Engineer: The target is an SRPBCC family protein from Actinomycetes: MAVAYASAVIGAEPDEVWELARDFGGLPGWHPAIATSEIEGGGAPSVGAVRRLTTPDGGVIRERLVALDDAQRSYTYDIIESPFAVRSYRATIHLLPITATGGTFAEWYAHFDADAADEPDLRRNFERGVFATGLAALGTRLAG

The starting minibinder is: LDEFRKRALIQVAKDMFGDDAKVEGKIRGDKVQVYILTPSGKRLVLELDKKKNEIDLTPDKNQ

Modelled complex:
Amino acid sequence: MAVAYASAVIGAEPDEVWELARDFGGLPGWHPAIATSEIEGGGAPSVGAVRRLTTPDGGVIRERLVALDDAQRSYTYDIIESPFAVRSYRATIHLLPITATGGTFAEWYAHFDADAADEPDLRRNFERGVFATGLAALGTRLAG
Amino acid sequence: LDEFRKRALIQVAKDMFGDDAKVEGKIRGDKVQVYILTPSGKRLVLELDKKKNEIDLTPDKNQ
């Protein structure tokens, strides 16, 4: 079981960041690597909902919302279907207030199971291509 | 997971105090703490508290 981890300090209040991040079906609105997102079956995203994502190069990723905790400002999801060479993948976005500044520390991480030979490239793609890129874009969007 | 958080907070401290700052991280139960080394000793500058679900930032000497 391997781990991918990234974090960012975002210069916006935690609830402001969370309102954007918590929208499970709204990823294309802030994440530049995601072209489209649909909640399968329609409706508001709740635990058990599946988002069907596409990337600009035509990739399809289907992910299931496993847990959402508004009090802790976190959600957790699994990959159901993807082009990634993983046997399993569970990821969490988690926001913590920075008390002195009113800003936000955001972390995004995944535990994934894959062949050892694939782990370095997968970790780099998740950390840089997905997590760091998304958190940086989220911070830029909310700063103005 | 706490080791990743420690590394992340060390980088936050270096961003605040300069890449040449001497920074040390420590995991203590429900807390991940980051210190800087000053002439008078180690000073706690960041603390992630898992029970409170927050990060305390001690104001630096400049502000």

Analyst: Every structure and every effect on binding here comes from computation, not experiment.

Engineer: Is the Q11R mutant predicted to bind better, worse or the same as the starting design, our reference?

Analyst: About the same, so the reference stays. Neither glutamine nor the longer, positively charged arginine makes steady contact with the target from this spot in the binder's first helix.

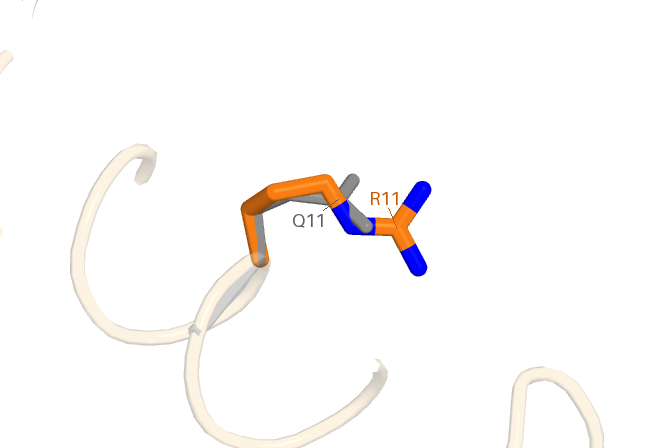
Q11R, with the old side chain gray and the new one orange; target residues, blue in close-ups, are too distant to be drawn here. Throughout, dashed lines are the polar contacts of just the one model drawn; the text goes by what most predictions agree on, which may be fewer bonds.

Engineer: How does A8Q look for binding?

Analyst: Poor; predicted binding deteriorates. The binder's Ala8, in the same helix, rests against target Phe105. Glutamine keeps that contact, reaches target Tyr5 and hydrogen-bonds to target Ser7. Those additions may not repay the cost of fitting a larger, polar group into a space suited to a methyl. Alanine stays.

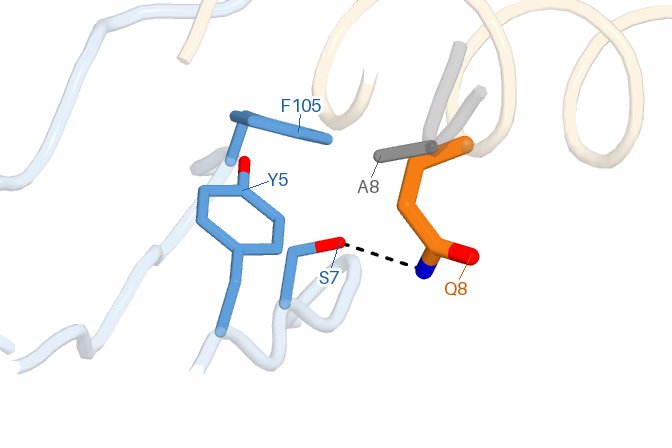
A8Q with target Tyr5, Ser7 and Phe105.

Engineer: Does combining A21I, L48M and D56T weaken or strengthen the association?

Analyst: It strengthens the modelled association, and this mutant becomes the reference. In binder strand 3, Leu48 touched target Leu96, while the flexible Met48 reaches Phe105 too. Binder Val12 also gains contact with that ring. In strand 4, Thr56 only grazes target Thr99, losing the aspartate's hydrogen bond, and loop position 21 has no steady contact either way. Fuller hydrophobic packing is a plausible cause, though no mutation can be credited alone.

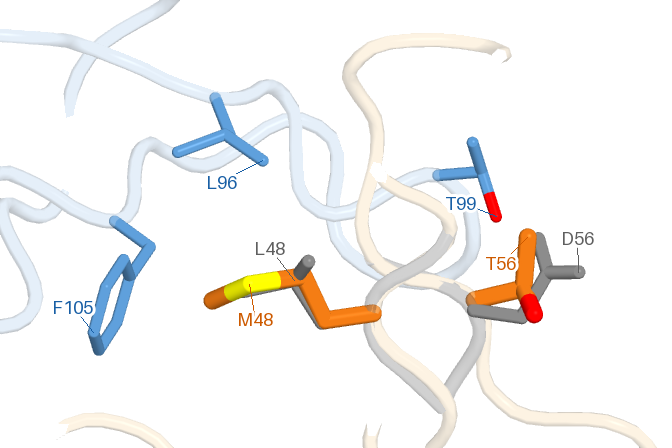
L48M and D56T with target Leu96, Thr99 and Phe105.

Engineer: Compare the R5Q, L9R, M48A mutant with the reference: which binds more tightly?

Analyst: The reference, by a large predicted margin. Binder Leu9 and Met48 both lay against target Phe105, with Met48 also on Leu96, and their replacements give up those contacts. The salt bridge to target Glu107 passes along the helix from Arg5 to Arg9, leaving Gln5 with a hydrogen bond. Relocating a charge pair apparently cannot make up for lost nonpolar packing.

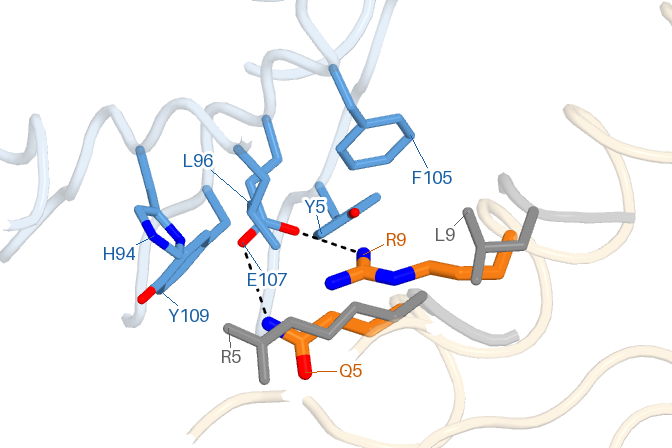
R5Q and L9R with nearby target residues, including Tyr5, Phe105 and Glu107.

Engineer: Is F4L better, worse or the same as the reference?

Analyst: About the same in the prediction, so Phe4 stays. This binder helix residue lies against target Val3 and Tyr5, and leucine covers both, while binder Ala8 picks up contact with Tyr5. An aromatic ring seems unnecessary here.

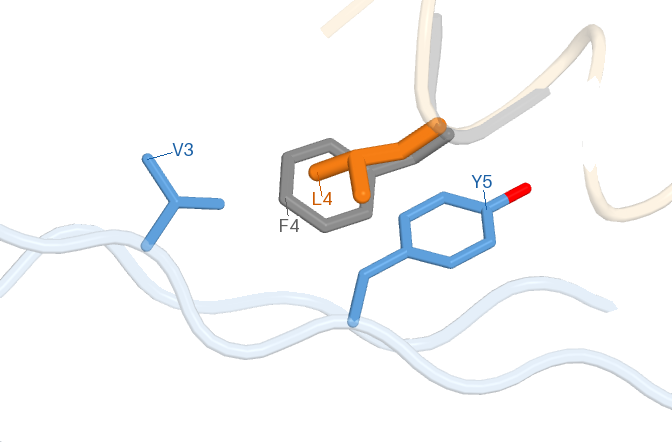
F4L with target Val3 and Tyr5.

Engineer: How does K50L look?

Analyst: Unremarkable, with predicted binding essentially unchanged, and it is not kept. Lys50, in a binder loop, has no steady target contact, and leucine only brushes target Leu96. Binder Leu9 also loses contact with target Phe105. The new hydrophobic group probably sits too far out to help.

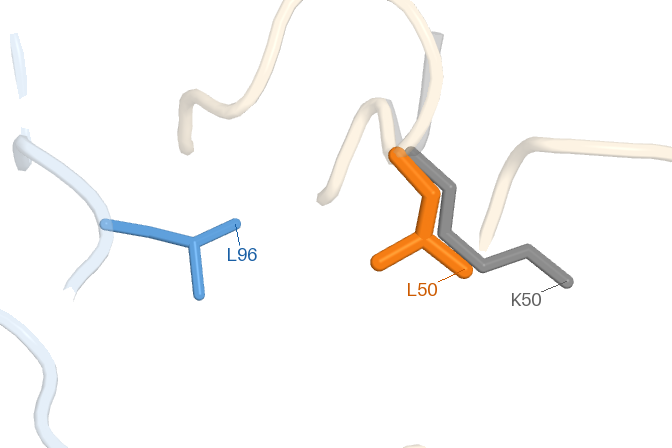
K50L with target Leu96.

Engineer: Does R5Q alone weaken or strengthen the association?

Analyst: Neither, as modelled, so Arg5 stays. Glutamine still leans on target Tyr5 and replaces the salt bridge to target Glu107 with a hydrogen bond; binder Ala8 also meets Tyr5. The charge looks dispensable, which points to L9R, M48A or both for the earlier large loss.

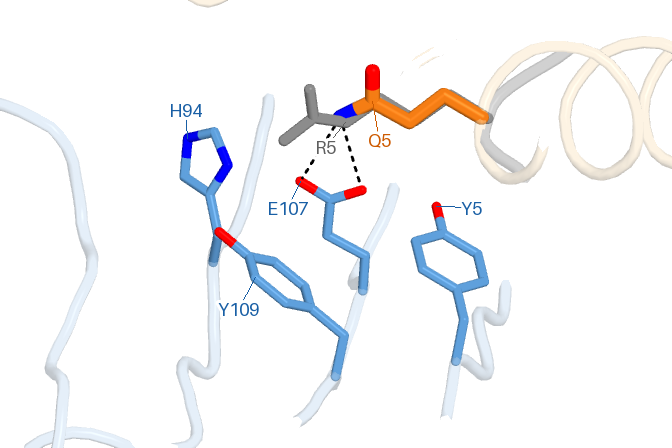
R5Q with target Tyr5, His94, Glu107 and Tyr109.

Engineer: Which binds more tightly, L9F or the reference?

Analyst: The reference is predicted to, by far. The binder's new Phe9 touches target Phe105, as leucine did, but binder Ala8, Val12 and Met48 all lose their hold on it. The bulky, rigid ring probably crowds out its neighbours. New contacts from binder Asn53 to target Leu96 and binder Leu57 to target Ile98 do not compensate.

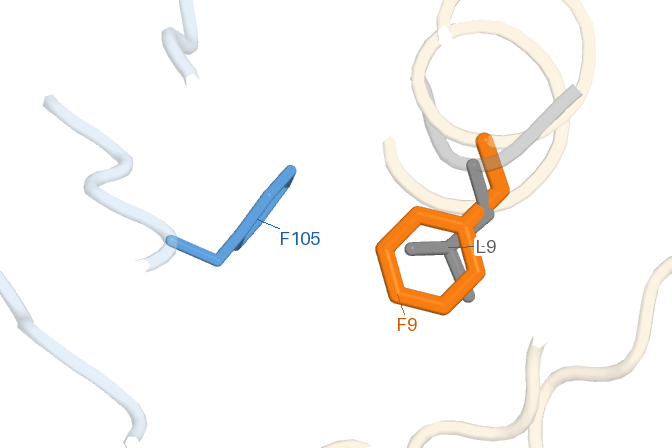
L9F with target Phe105.

Engineer: Is the F4I, L9I, E54Q mutant better, worse or the same for binding?

Analyst: Worse, by prediction, so it is dropped. Binder Ile4 still meets target Val3 and Tyr5, and Ile9 still meets target Phe105. In strand 4, Gln54 keeps target Thr99 but loses Pro97. Isoleucine branches close to the backbone and may suit the helix less well, but such similar contacts leave the cause unclear.

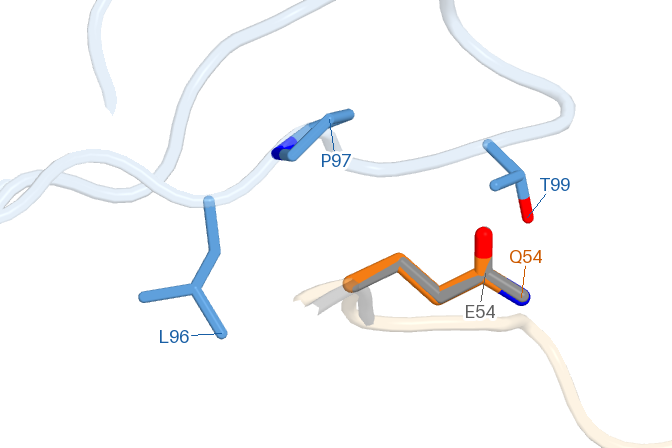
E54Q with target Leu96, Pro97 and Thr99.

Engineer: How do R5N, V12A and N53H look together?

Analyst: Poor; computed binding declines, and the reference stands. Binder Val12 touched target Val9 and Phe105, whereas alanine scarcely reaches Val9. Binder Asn5 hydrogen-bonds to target Tyr5 and Glu107 but lacks arginine's packing and salt bridge. In strand 4, His53 engages target Gln72 and His94, as asparagine did. Shortening the helix side chains may be the cost, though the effects cannot be separated.

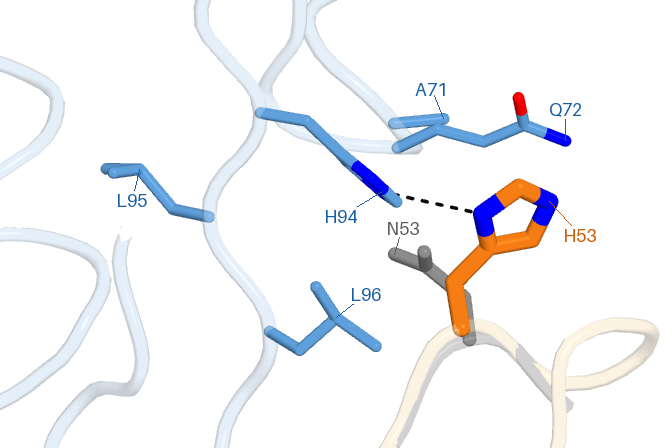
N53H with nearby target residues, including Gln72 and His94.

Engineer: Do R5V, I55V and L57K together weaken or strengthen the association?

Analyst: They weaken it in the model and are not kept. Binder Val5 touches target Tyr5 but cannot pair with Glu107. In strand 4, Val55 retains isoleucine's contacts with target Leu96, Ile98 and Phe105 and its backbone pairing with Pro97 and Thr99, but loses a further hydrogen bond to Thr99. Binder position 57 shifts from target Ala100 to Thr101, and binder Val12 leaves Phe105. Any of these could contribute.

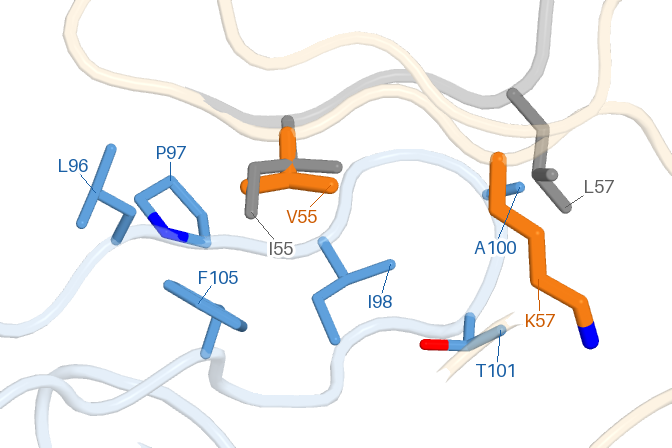
I55V and L57K with target Leu96, Pro97, Ile98, Ala100, Thr101 and Phe105.

Engineer: Compare Y35H with the reference: which binds more tightly?

Analyst: The Y35H mutant is predicted to, and it becomes the reference. Neither tyrosine nor histidine makes steady target contact from this site in binder strand 2. Elsewhere, binder Leu9 loses target Phe105 and binder Leu57 loses target Ala100. The contacts do not explain the gain.

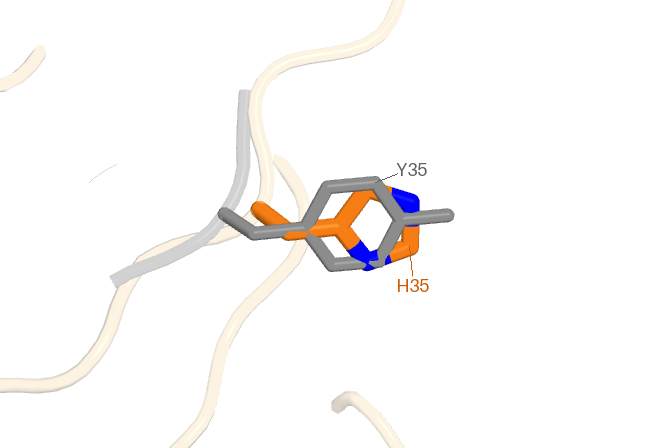
Y35H, with no target residue near enough to be drawn.

Engineer: Is the L1H, F4I, R5H mutant better, worse or the same as that reference?

Analyst: Predicted binding is worse, so it is set aside. At the binder's N-terminus, Leu1 touched target Tyr5 and Tyr109, but histidine keeps only Tyr109. Binder Ile4 holds target Tyr5 but loses Val3, and binder His5 trades the salt bridge with target Glu107 for a hydrogen bond. Since glutamine tolerated that trade, thinner packing over this end of the target's sheet seems the likelier cause.

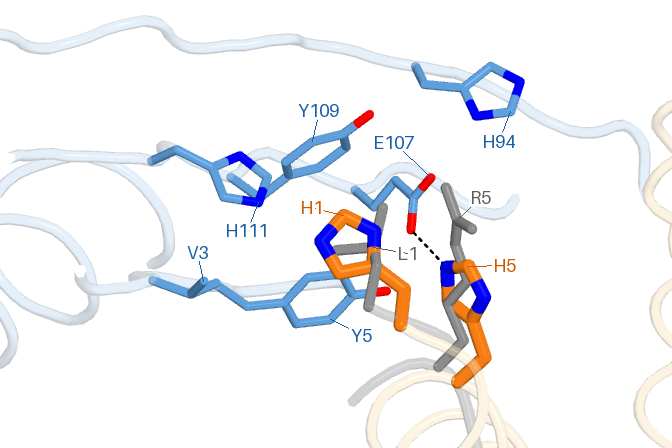
R5H and L1H with nearby target residues, including Tyr5, Glu107 and Tyr109.

Engineer: How does L1V look for binding?

Analyst: Unremarkable; expected binding is about the same, and Leu1 stays. Valine reaches both target Tyr5 and Tyr109, as leucine does, so a smaller hydrophobic side chain appears sufficient. Binder Asn53 also gains contact with target Leu96, without evident benefit.

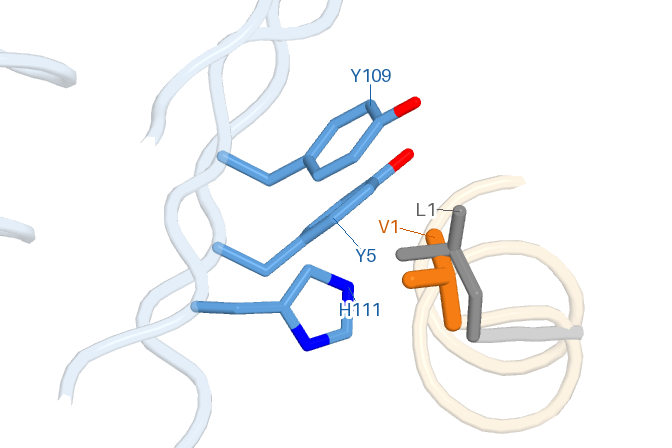
L1V with target Tyr5, Tyr109 and His111.

Engineer: Does the F4H, Q11R, E54V mutant weaken or strengthen the association?

Analyst: It does neither in the prediction, so the reference holds. Binder His4 preserves the contacts with target Val3 and Tyr5, and Arg11 just grazes target Ser7. Binder Glu54 rested on target Thr99, while valine only skims it, Leu96 and Pro97. Binder Thr56 loses Thr99 as Leu57 regains target Ala100. These look like minor exchanges around a preserved core.

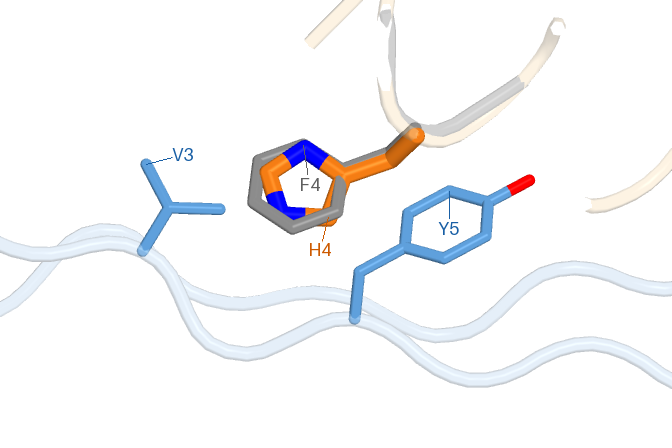
F4H with target Val3 and Tyr5.

Engineer: Which binds more tightly, the L1T, N53E, E54M mutant or the reference?

Analyst: The reference, as computed. Binder Thr1 keeps target Tyr109 but loses Tyr5. Binder Glu53 still hydrogen-bonds to target His94, but its carboxylate cannot donate a hydrogen bond as asparagine's amide can, and the bond to the backbone of target Gln72 disappears. These losses seem to outweigh new contacts from Glu53 to target Leu96 and binder Met54 to target Pro97.

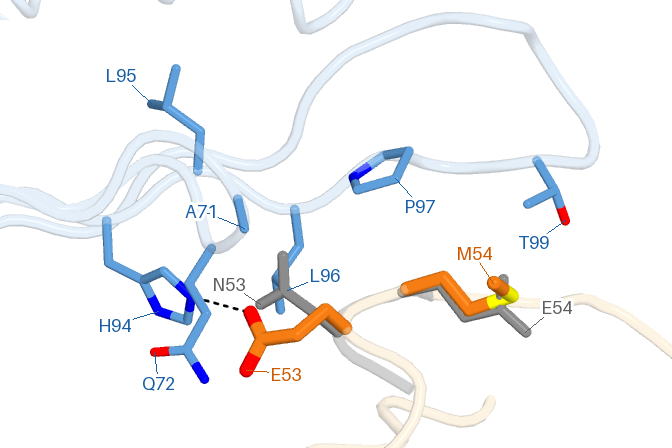
N53E and E54M with nearby target residues, including Gln72, His94, Pro97 and Thr99.

Engineer: Which design is best overall?

Analyst: The one carrying A21I, Y35H, L48M and D56T, predicted to bind far better than the start: LDEFRKRALIQVAKDMFGDDIKVEGKIRGDKVQVHILTPSGKRLVLEMDKKKNEITLTPDKNQ

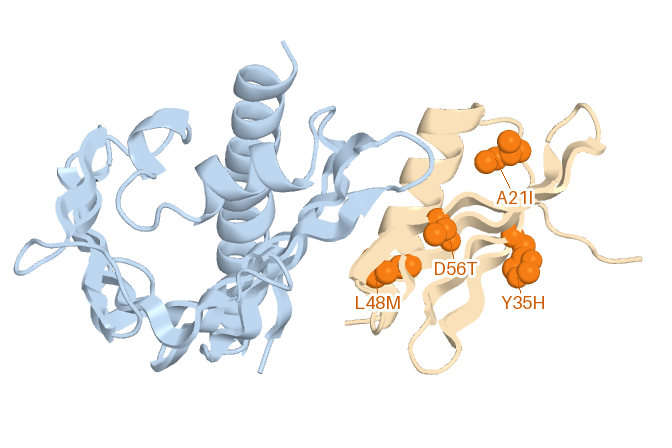
The final complex, with the target pale blue, the binder pale orange and side chains that differ from the start as orange spheres.

Engineer: What does this target want from a binder?

Analyst: The predictions favor closely fitted hydrophobic side chains around target Phe105 and neighbouring Val9, Leu96 and Ile98. The binder supplies a small Ala8 alongside Val12, Met48 and Ile55. Its strand 4 adds backbone pairing from Ile55 to target Pro97 and Thr99, and hydrogen bonds from Asn53 to target Gln72 and His94.

Over target Val3, Tyr5 and Tyr109 there is more freedom. Binder position 1 accepts leucine or valine, and position 4 phenylalanine, leucine or, in one combination, histidine. Position 5 accepts arginine or glutamine, both able to lie on target Tyr5 while bonding to Glu107. Binder His35 is also favored, for reasons unclear.

The predictions argue against glutamine at binder position 8 and phenylalanine at 9. Less certainly, because the mutations came in groups, they disfavor arginine at 9, alanine at 12 or 48, isoleucine at 4 and polar residues at 1. An added contact is no guarantee of better predicted binding, especially if it displaces the packing around target Phe105.